# Side-chain swaps in an antibody against ribosome-binding factor A

Ribosome-binding factor A is a bacterial protein that helps the small ribosomal subunit mature.

Target sequence: MTRRTERINDLIREELSELLRRSVKDPRLQNFVTVTEVEVSPDLRYAKVFISVLGSEEEKHDVFKALESAGGFLRHELGERLGLRRIPELNFRRDDTMERADRIMRLLKQVNAGGDQGTTDEEPGEGTPEA

The binder is an antibody Fv, with each chain numbered sequentially rather than by an antibody convention.

Starting design: VH: EVQLVQSGAEVKKPGESLKISCKGSGYNFTYFRIGWVRQMPGKGLEWMGDIQPYVEEITYSEKFKVQVTISADKSISTAYLQWSSLKASDTAMYYCARNAQVGGGRTAGGFAYWGQGTLVTVSS VL: DIVMTQTPLSLSVTPGQPASISCRSSQSLVNEYGYSYLHWYLQKPGQSPQLLIYKVSNRYSGVPDRFSGSGSGTDFTLKISRVEAEDVGVYYCSQYNPDSATFGQGTKVEIK

Here is the predicted structure of the unmutated complex.
């Protein structure tokens, strides 16, 4: 990954996050949706966009349907906002990393034999390490 | 108000290097492309290339892509046009320009803002 | 690169009369979103260029309504309904696409 590619990844992630939060009117996309990572291809034609969704499996399915339906609009808006001559085609991918981390923490609490656990605590922060 | 202020006129000899500048103010420099346009004496406008300063996405005209280097320093809101070895045929007026913002769009609106021009004279 | 060809290259107009400038591109300017990024500029004597028309037919802020643009595909026209003394200069069309931007050769407009 080049320095230019890394800057494009960050720019897309930031501006796409803003678009989803403030500009798209679809309520399925305005809450509990996080753009966690963007990976552009070396030829800059495609971008994998990793999306974390808090909700049921049905709610997650609805979010991804909305994203796919809005893909062309989002790509057009990104190009206009970023001042870029070319915007990669967006391929949305599910990111379950935060849920997987939470499940691992619960399992570690269960394995602490003989230790009484504190309260139910499933709020591992949403502090996402940016990668 | 949006302003583009270019460096002053230059008188050079063939073979010398040169870097001219275009400083943008009154807008968010990192979100707009800066283009460079040549005008030879008595001739028309020629697009040389442009740059998006944040990601350094650079596009060159095929004619100019081996003749000049376009760059930017976003920390001081400045774009540059640079020659490693000037030729007498590089004698021209050089403009920088920024696209219009039309609604939320920043690339589709044409060059609405122009610098005052930098006259470069290359003579032996 | 897309070649932009203007005709005429020069024209002399009696004040108050209309003028028309043609611009032809070597290939269609319709992008994947259905837009043509075709623009018109005026460079008055001794001045930097100024934007007149963007995206074929949209007048830029402050441009008088005697200027109008039209066209599609490869053929575009700038019209001045009544030429005034302040309209003297060289008019350029230009295109913008993902790989380039190019200007036409220019059309010099003079008052006769």
């Amino acid at each position: 990954m080049t320095r230019r590619t890394e800057r494009i990844n960050d720019l897309i992630r930031e501006e796409l996050s803003e678009l989803l939060r403030r500009s798209v009117k679809d309520p399925r996309l305005q809450n509990f949706v996080t753009v966690t990572e963007v990976e552009v291809s070396p030829d800059l034609r495609y971008a994998k966009v990793f999306i974390s969704v808090l909700g049921s499996e049905e709610e997650k399915h609805d979010v991804f349907k909305a994203l796919e339906s809005a893909g062309g609009f989002l790509r057009h808006e990104l190009g206009e906002r970023l001042g870029l001559r070319r915007i990669p085609e967006l391929n949305f991918r599910r990111d379950d990393t935060m849920e997987r981390a939470d499940r691992i923490m619960r399992l570690l609490k269960q394995v602490n034999a003989g230790g009484d656990q504190g309260t139910t605590d499933e709020e591992p922060g949403e502090g996402t390490p940016e990668a | 108000e949006v302003q583009l202020v270019q460096s002053g006129a230059e008188v050079k000899k063939p073979g010398e290097s040169l870097k001219i500048s275009c400083k943008g103010s009154g807008y968010n420099f990192t979100y707009f492309r800066i283009g460079w346009v040549r005008q030879m004496p008595g001739k028309g406008l020629e697009w040389m290339g442009d740059i998006q300063p944040y990601v350094e996405e650079i596009t060159y005209s095929e004619k100019f892509k081996v003749q000049v280097t376009i760059s930017a320093d976003k920390s001081i809101s400045t774009a540059y046009l640079q020659w490693s070895s000037l030729k007498a045929s590089d004698t021209a007026m050089y403009y920088c320009a920024r696209n219009a913002q039309v609604g939320g769009g920043r690339t589709a609106g044409g060059f609405a803002y122009w610098g005052q021009g930098t006259l470069v004279t290359v003579s032996s | 690169d897309i070649v932009m060809t203007q005709t005429p290259l020069s024209l002399s107009v009696t004040p108050g009369q209309p003028a028309s400038i043609s611009c032809r591109s070597s290939q269609s300017l319709v992008n994947e979103y259905g837009y043509s990024y075709l623009h018109w500029y005026l460079q008055k004597p001794g001045q930097s260029p100024q934007l007149l028309i963007y995206k074929v037919s949209n007048r830029y802020s402050g441009v008088p309504d005697r200027f109008s643009g039209s066209g599609s595909g490869t053929d575009f026209t700038l019209k001045i309904s009544r030429v005034e003394a302040e309209d003297v200069g060289v008019y350029y069309c230009s295109q913008y696409n993902p790989d380039s931007a190019t200007f036409g050769q220019g059309t010099k407009v003079e008052i006769k």

The site comprises helical stretches around target Arg7 and Glu80, and a loop running from Leu82 to Arg86. Initially, heavy CDR2 meets the first helix, while heavy CDR3 and light CDR1 meet the second. Both chains surround target Arg85, which forms a salt bridge with heavy Asp50. Every structure and outcome here reflects a prediction model's view, not a laboratory measurement.

## Heavy Arg33 to Gln

With heavy Arg33 swapped to Gln, the mutant is predicted to bind more weakly than the start. The arginine hydrogen-bonds to the backbone of target Gly83 and rests against Gly83 and Arg85. Glutamine may be too short to do the same, although its placement is uncertain. The start remains the current lead.

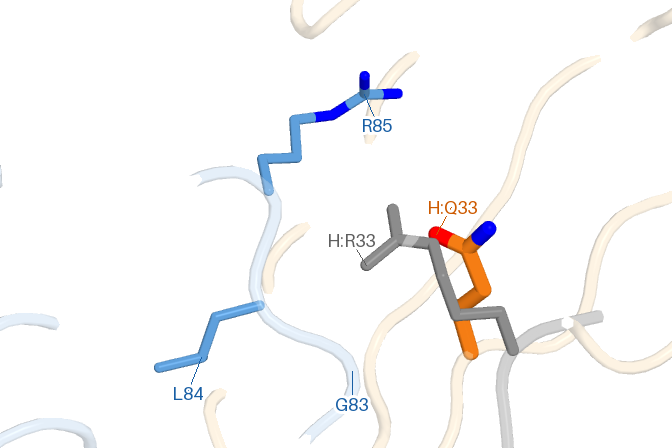
Heavy Arg33 to Gln near target Gly83, Leu84 and Arg85, with the old side chain gray, the new one orange and target residues blue. The close-ups each come from a single predicted structure, whose polar contacts are dashed; the description keeps to bonds found in a majority of the models.

## Heavy Arg106 to Trp

The modelled interface deteriorates when heavy Arg106 becomes Trp. This CDR3 arginine lies along target Arg81 and hydrogen-bonds to the backbones of Glu80 and Arg81. A rigid indole may fit that helix end poorly, but the mutant cannot be placed reliably. Arginine stays.

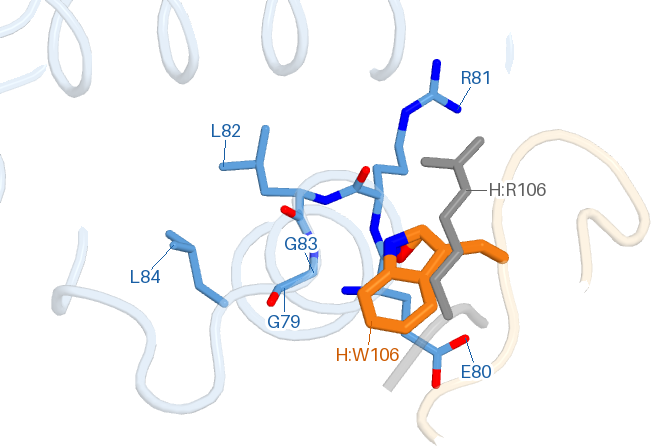
Heavy Arg106 to Trp beside target Glu80, Arg81 and Leu82.

## Heavy Glu57 to Ser

Changing heavy Glu57 to Ser weakens predicted binding, so the swap is dropped. From CDR2, the glutamate touches target Leu84 and hydrogen-bonds to the Arg85 backbone. Serine probably lacks that reach, though no dependable geometry confirms it.

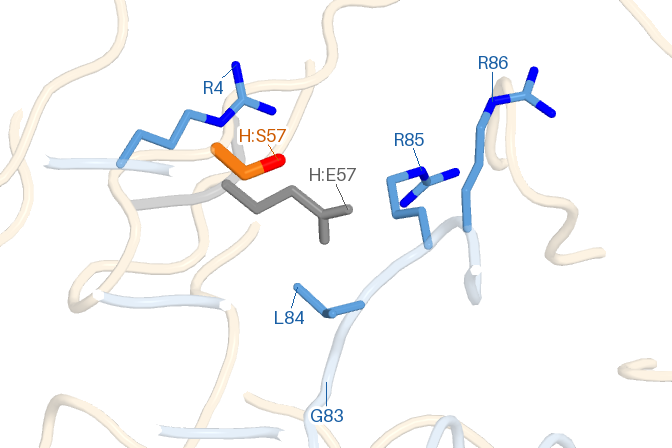
Heavy Glu57 to Ser near target Arg4, Leu84 and Arg85.

## Heavy Arg106 to Lys and light Tyr96 to His

Combining heavy Arg106 to Lys with light Tyr96 to His gives a mutant expected to bind more weakly. Lysine keeps the charge of the arginine beside target Arg81 but lacks its guanidinium, while histidine shrinks a CDR3 ring that touches target Arg85. The new contacts are unresolved and neither swap can be blamed alone. Both are set aside.

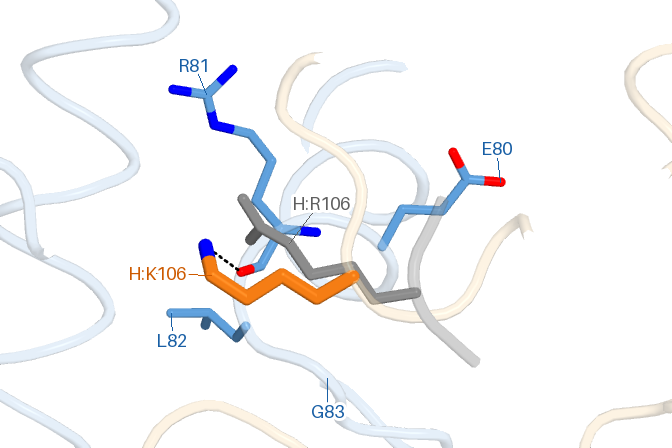
Heavy Arg106 to Lys beside target Glu80 through Gly83.

## Heavy Tyr31 to Arg

With heavy Tyr31 swapped to Arg, the mutant is predicted to bind much more tightly and becomes the current lead. The CDR1 tyrosine only grazes target Glu15 and Arg81 through Gly83. Arginine forms a salt bridge with Glu15, and this charge pairing plausibly drives the gain.

Heavy CDR3 also changes its contacts. Its Arg106 trades hydrogen bonds to the target backbone for salt bridges with target Glu77 and Glu80, while heavy Thr107 leaves target Gly83.

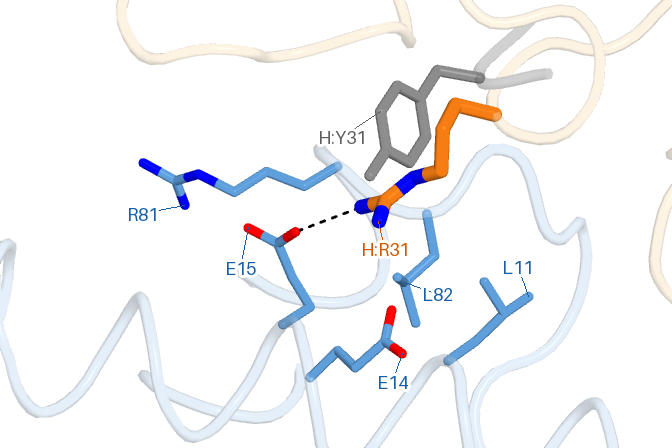
Heavy Tyr31 to Arg near target Glu15, Arg81 and Leu82.

## Heavy Arg33 to Leu and Thr59 to Trp

Swapping heavy Arg33 to Leu and Thr59 to Trp makes the modelled interface deteriorate sharply, and neither is kept. Both original residues touch target Arg85. Leucine's side chain cannot hydrogen-bond to target Gly83, and tryptophan may crowd the loop, but the mutant's arrangement is unclear.

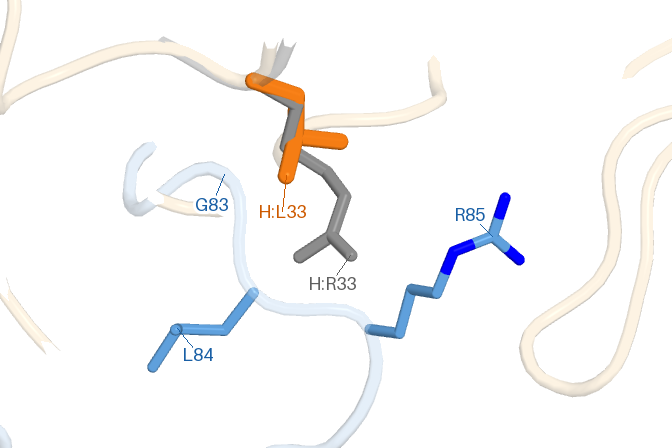
Heavy Arg33 to Leu, overlaid on the earlier design's pose, near target Gly83 through Arg85.

## Heavy Gly109 to Lys

The modelled interface improves when heavy Gly109 becomes Lys. This CDR3 glycine has no consistent target contact, whereas lysine hydrogen-bonds to the backbones of target Gly79 and Leu82. Carbonyls at a helix's C-terminal end often lack partners, which likely suits an ammonium group.

Light Tyr35 also gains hydrogen bonds to target His76 and Glu80, while heavy Arg106 loses its salt bridge to that glutamate. Heavy Lys109 joins Arg31 in the current lead.

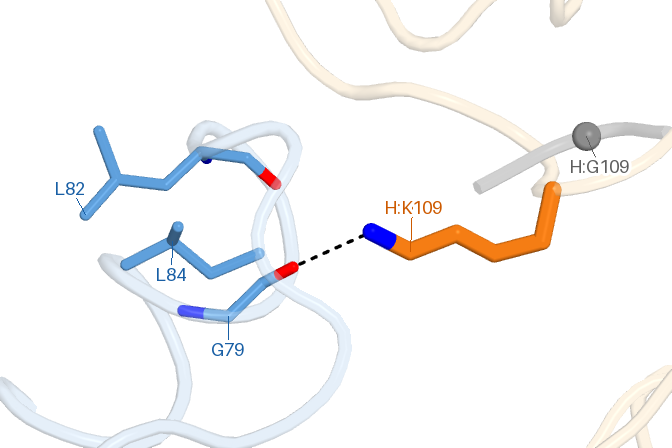
Heavy Gly109 to Lys near target Gly79, Leu82 and Leu84, with the old binder overlaid on the new pose.

## Light Tyr96 to Met

Light Tyr96 to Met yields a mutant predicted to bind far more weakly. Tyrosine leans against target Arg85, but methionine finds no lasting contact, and light Tyr35 loses its hydrogen bond to target Glu80. A broad aromatic ring may support the arginine better than a flexible chain does. Tyrosine is retained.

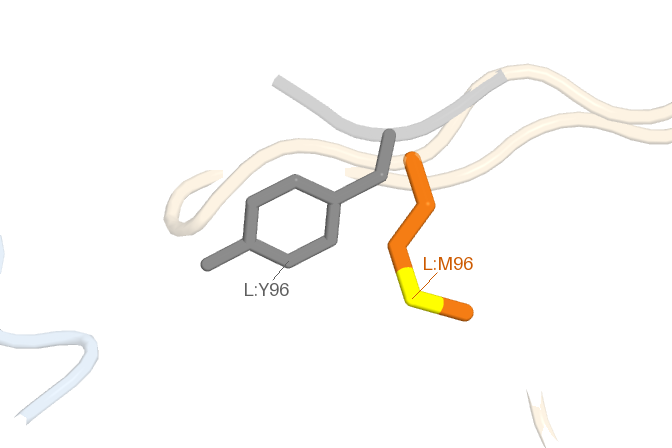
Light Tyr96 to Met, with the old binder overlaid on the new pose and no target residue close enough to draw.

## Heavy Arg33 to Glu

Predicted binding weakens when heavy Arg33 becomes Glu, and the current lead stands. Glutamate replaces a like-charge pairing with a salt bridge to target Arg85 and still touches Gly83. However, the hydrogen bond to the Gly83 backbone disappears, as does one between the light Pro98 backbone and target Arg85. These bonds seem to outweigh the better charge match.

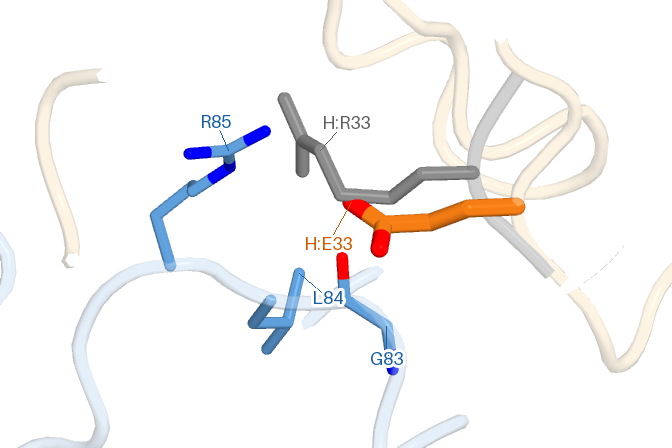
Heavy Arg33 to Glu beside target Gly83, Leu84 and Arg85.

## Heavy Glu57 to Trp

With heavy Glu57 changed to Trp, the modelled interface deteriorates badly, so glutamate stays. No trustworthy placement emerges. Since both small serine and bulky tryptophan fall short, the position may need a carboxylate that reaches the backbone of target Arg85.

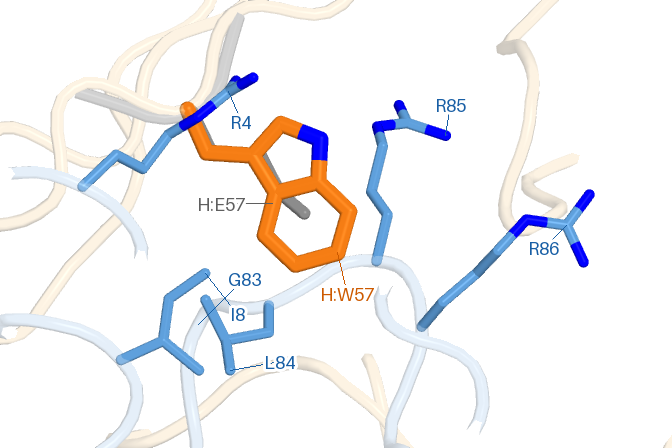
Heavy Glu57 to Trp, overlaid on the earlier design's pose, near target Arg4, Leu84 and Arg85.

## Heavy Arg31 to Glu and Arg33 to Tyr

The mutant pairing heavy Arg31 to Glu with Arg33 to Tyr is expected to bind much more weakly and is discarded. Its contacts are uncertain, but glutamate could repel target Glu15, and tyrosine could forfeit the bond to target Gly83. Their effects cannot be separated.

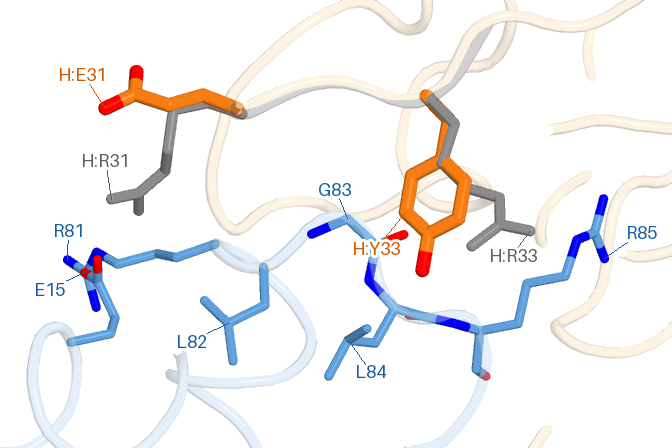
Heavy Arg31 to Glu and Arg33 to Tyr, overlaid on the earlier design's pose, near target Glu15, Gly83 and Arg85.

## Light Tyr33 to His and Tyr37 to Phe

Predicted binding falls steeply with light Tyr33 to His and Tyr37 to Phe, so both CDR1 tyrosines remain. The first rests on target His76, and the second hydrogen-bonds to target Glu80 through a hydroxyl that phenylalanine lacks. Either change could matter, and the model is too unsure of the complex to say more.

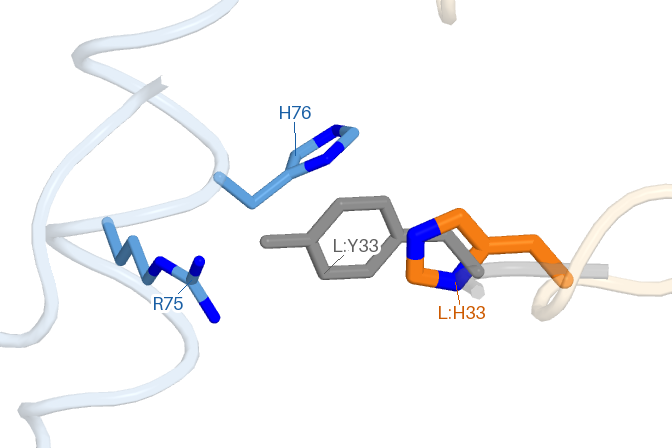
Light Tyr33 to His beside target Arg75 and His76.

## Heavy Val55 to Trp and Glu56 to Phe

When heavy Val55 becomes Trp and Glu56 becomes Phe, the modelled interface deteriorates greatly. Valine nestles among target Arg7, Ile8 and Leu11, while glutamate forms a salt bridge with that arginine. The pair removes a charge and may overfill the space, although its geometry is unresolved. Neither swap carries forward.

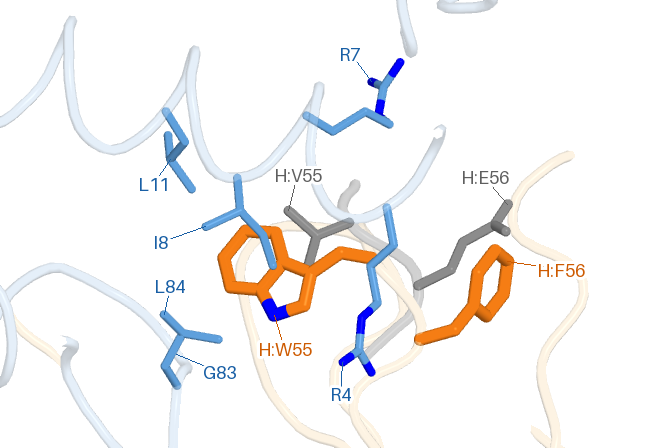
Heavy Val55 to Trp and Glu56 to Phe near target Arg7, Ile8 and Leu11.

## Heavy Arg33 to Leu

Carrying heavy Arg33 to Leu alone, this mutant is predicted to bind far more weakly. Leucine still touches target Gly83 but loses the backbone hydrogen bond and the contact with Arg85. A new hydrogen bond from heavy Thr59 to target Arg85 apparently cannot compensate. Leucine is thus costly even without heavy Trp59, and arginine stays.

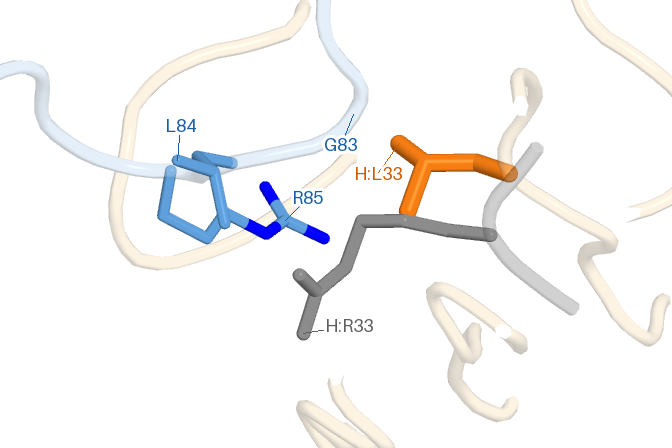
Heavy Arg33 to Leu beside target Gly83, Leu84 and Arg85.

## Heavy Gln52 to His and Thr107 to Ile

With heavy Gln52 to His and Thr107 to Ile, the mutant is predicted to bind more tightly, and both enter the current lead. Histidine touches target Gly83, as glutamine does. Isoleucine preserves threonine's main-chain hydrogen bond with target Glu80 and adds contact with Arg81 and Leu82.

Heavy Glu57 now meets target Arg4, and heavy Arg106 regains its salt bridge with target Glu80. Extra nonpolar packing is a plausible explanation, but neither swap is tested alone.

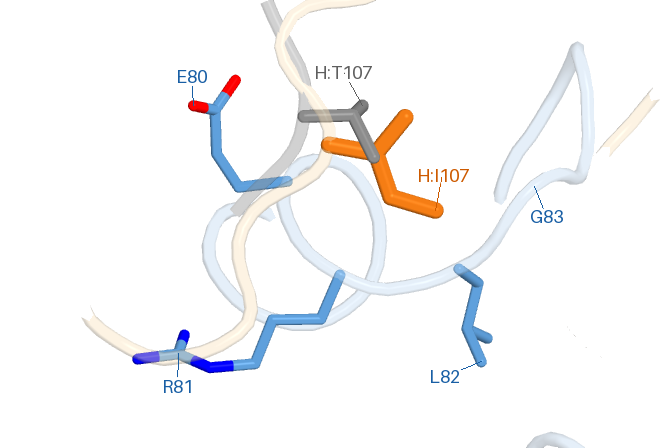
Heavy Thr107 to Ile beside target Glu80, Arg81 and Leu82.

## Heavy His52 to Ile

Replacing heavy His52 with Ile makes the modelled interface deteriorate severely, so histidine is kept. Histidine and glutamine both sit against target Gly83, where a branched, nonpolar side chain may fit poorly. Without a reliable mutant structure, contacts cannot settle the cause.

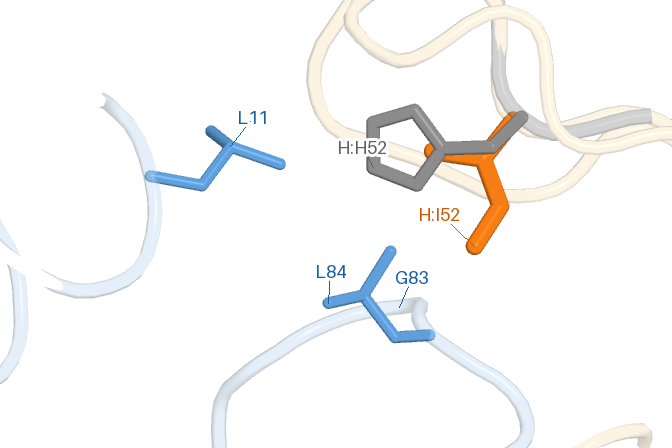
Heavy His52 to Ile, overlaid on the earlier design's pose, near target Leu11, Gly83 and Leu84.

## The resulting design

The best design overall carries heavy Tyr31 to Arg, Gln52 to His, Thr107 to Ile and Gly109 to Lys. Its interface is modelled confidently, and it is predicted to bind much more tightly than the start.

Final design: VH: EVQLVQSGAEVKKPGESLKISCKGSGYNFTRFRIGWVRQMPGKGLEWMGDIHPYVEEITYSEKFKVQVTISADKSISTAYLQWSSLKASDTAMYYCARNAQVGGGRIAKGFAYWGQGTLVTVSS VL: DIVMTQTPLSLSVTPGQPASISCRSSQSLVNEYGYSYLHWYLQKPGQSPQLLIYKVSNRYSGVPDRFSGSGSGTDFTLKISRVEAEDVGVYYCSQYNPDSATFGQGTKVEIK

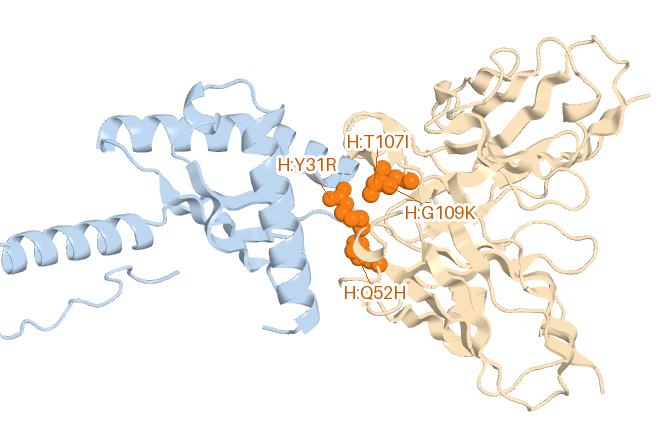
The final complex, with the target pale blue, the binder pale orange and side chains that differ from the start as orange spheres.

## What this target wants from a binder

At the target's loop, the predictions favor heavy Arg33 and Glu57 for hydrogen bonds to its backbone, with acidic heavy Asp50 and aromatic light Tyr96 around target Arg85.

Along the helices, they favor long, positive side chains: heavy Arg31 for target Glu15, heavy Arg106 for target Glu77 and Glu80, and heavy Lys109 for backbone carbonyls. Polar heavy His52 and nonpolar Ile107 are favored as a pair. Paired swaps also support keeping compact heavy Val55 with acidic Glu56, and light Tyr33 with Tyr37.

The predictions argue against tryptophan at the heavy positions tested, isoleucine at heavy position 52, methionine at light position 96, and replacing heavy Arg33 merely because it sits near another positive charge.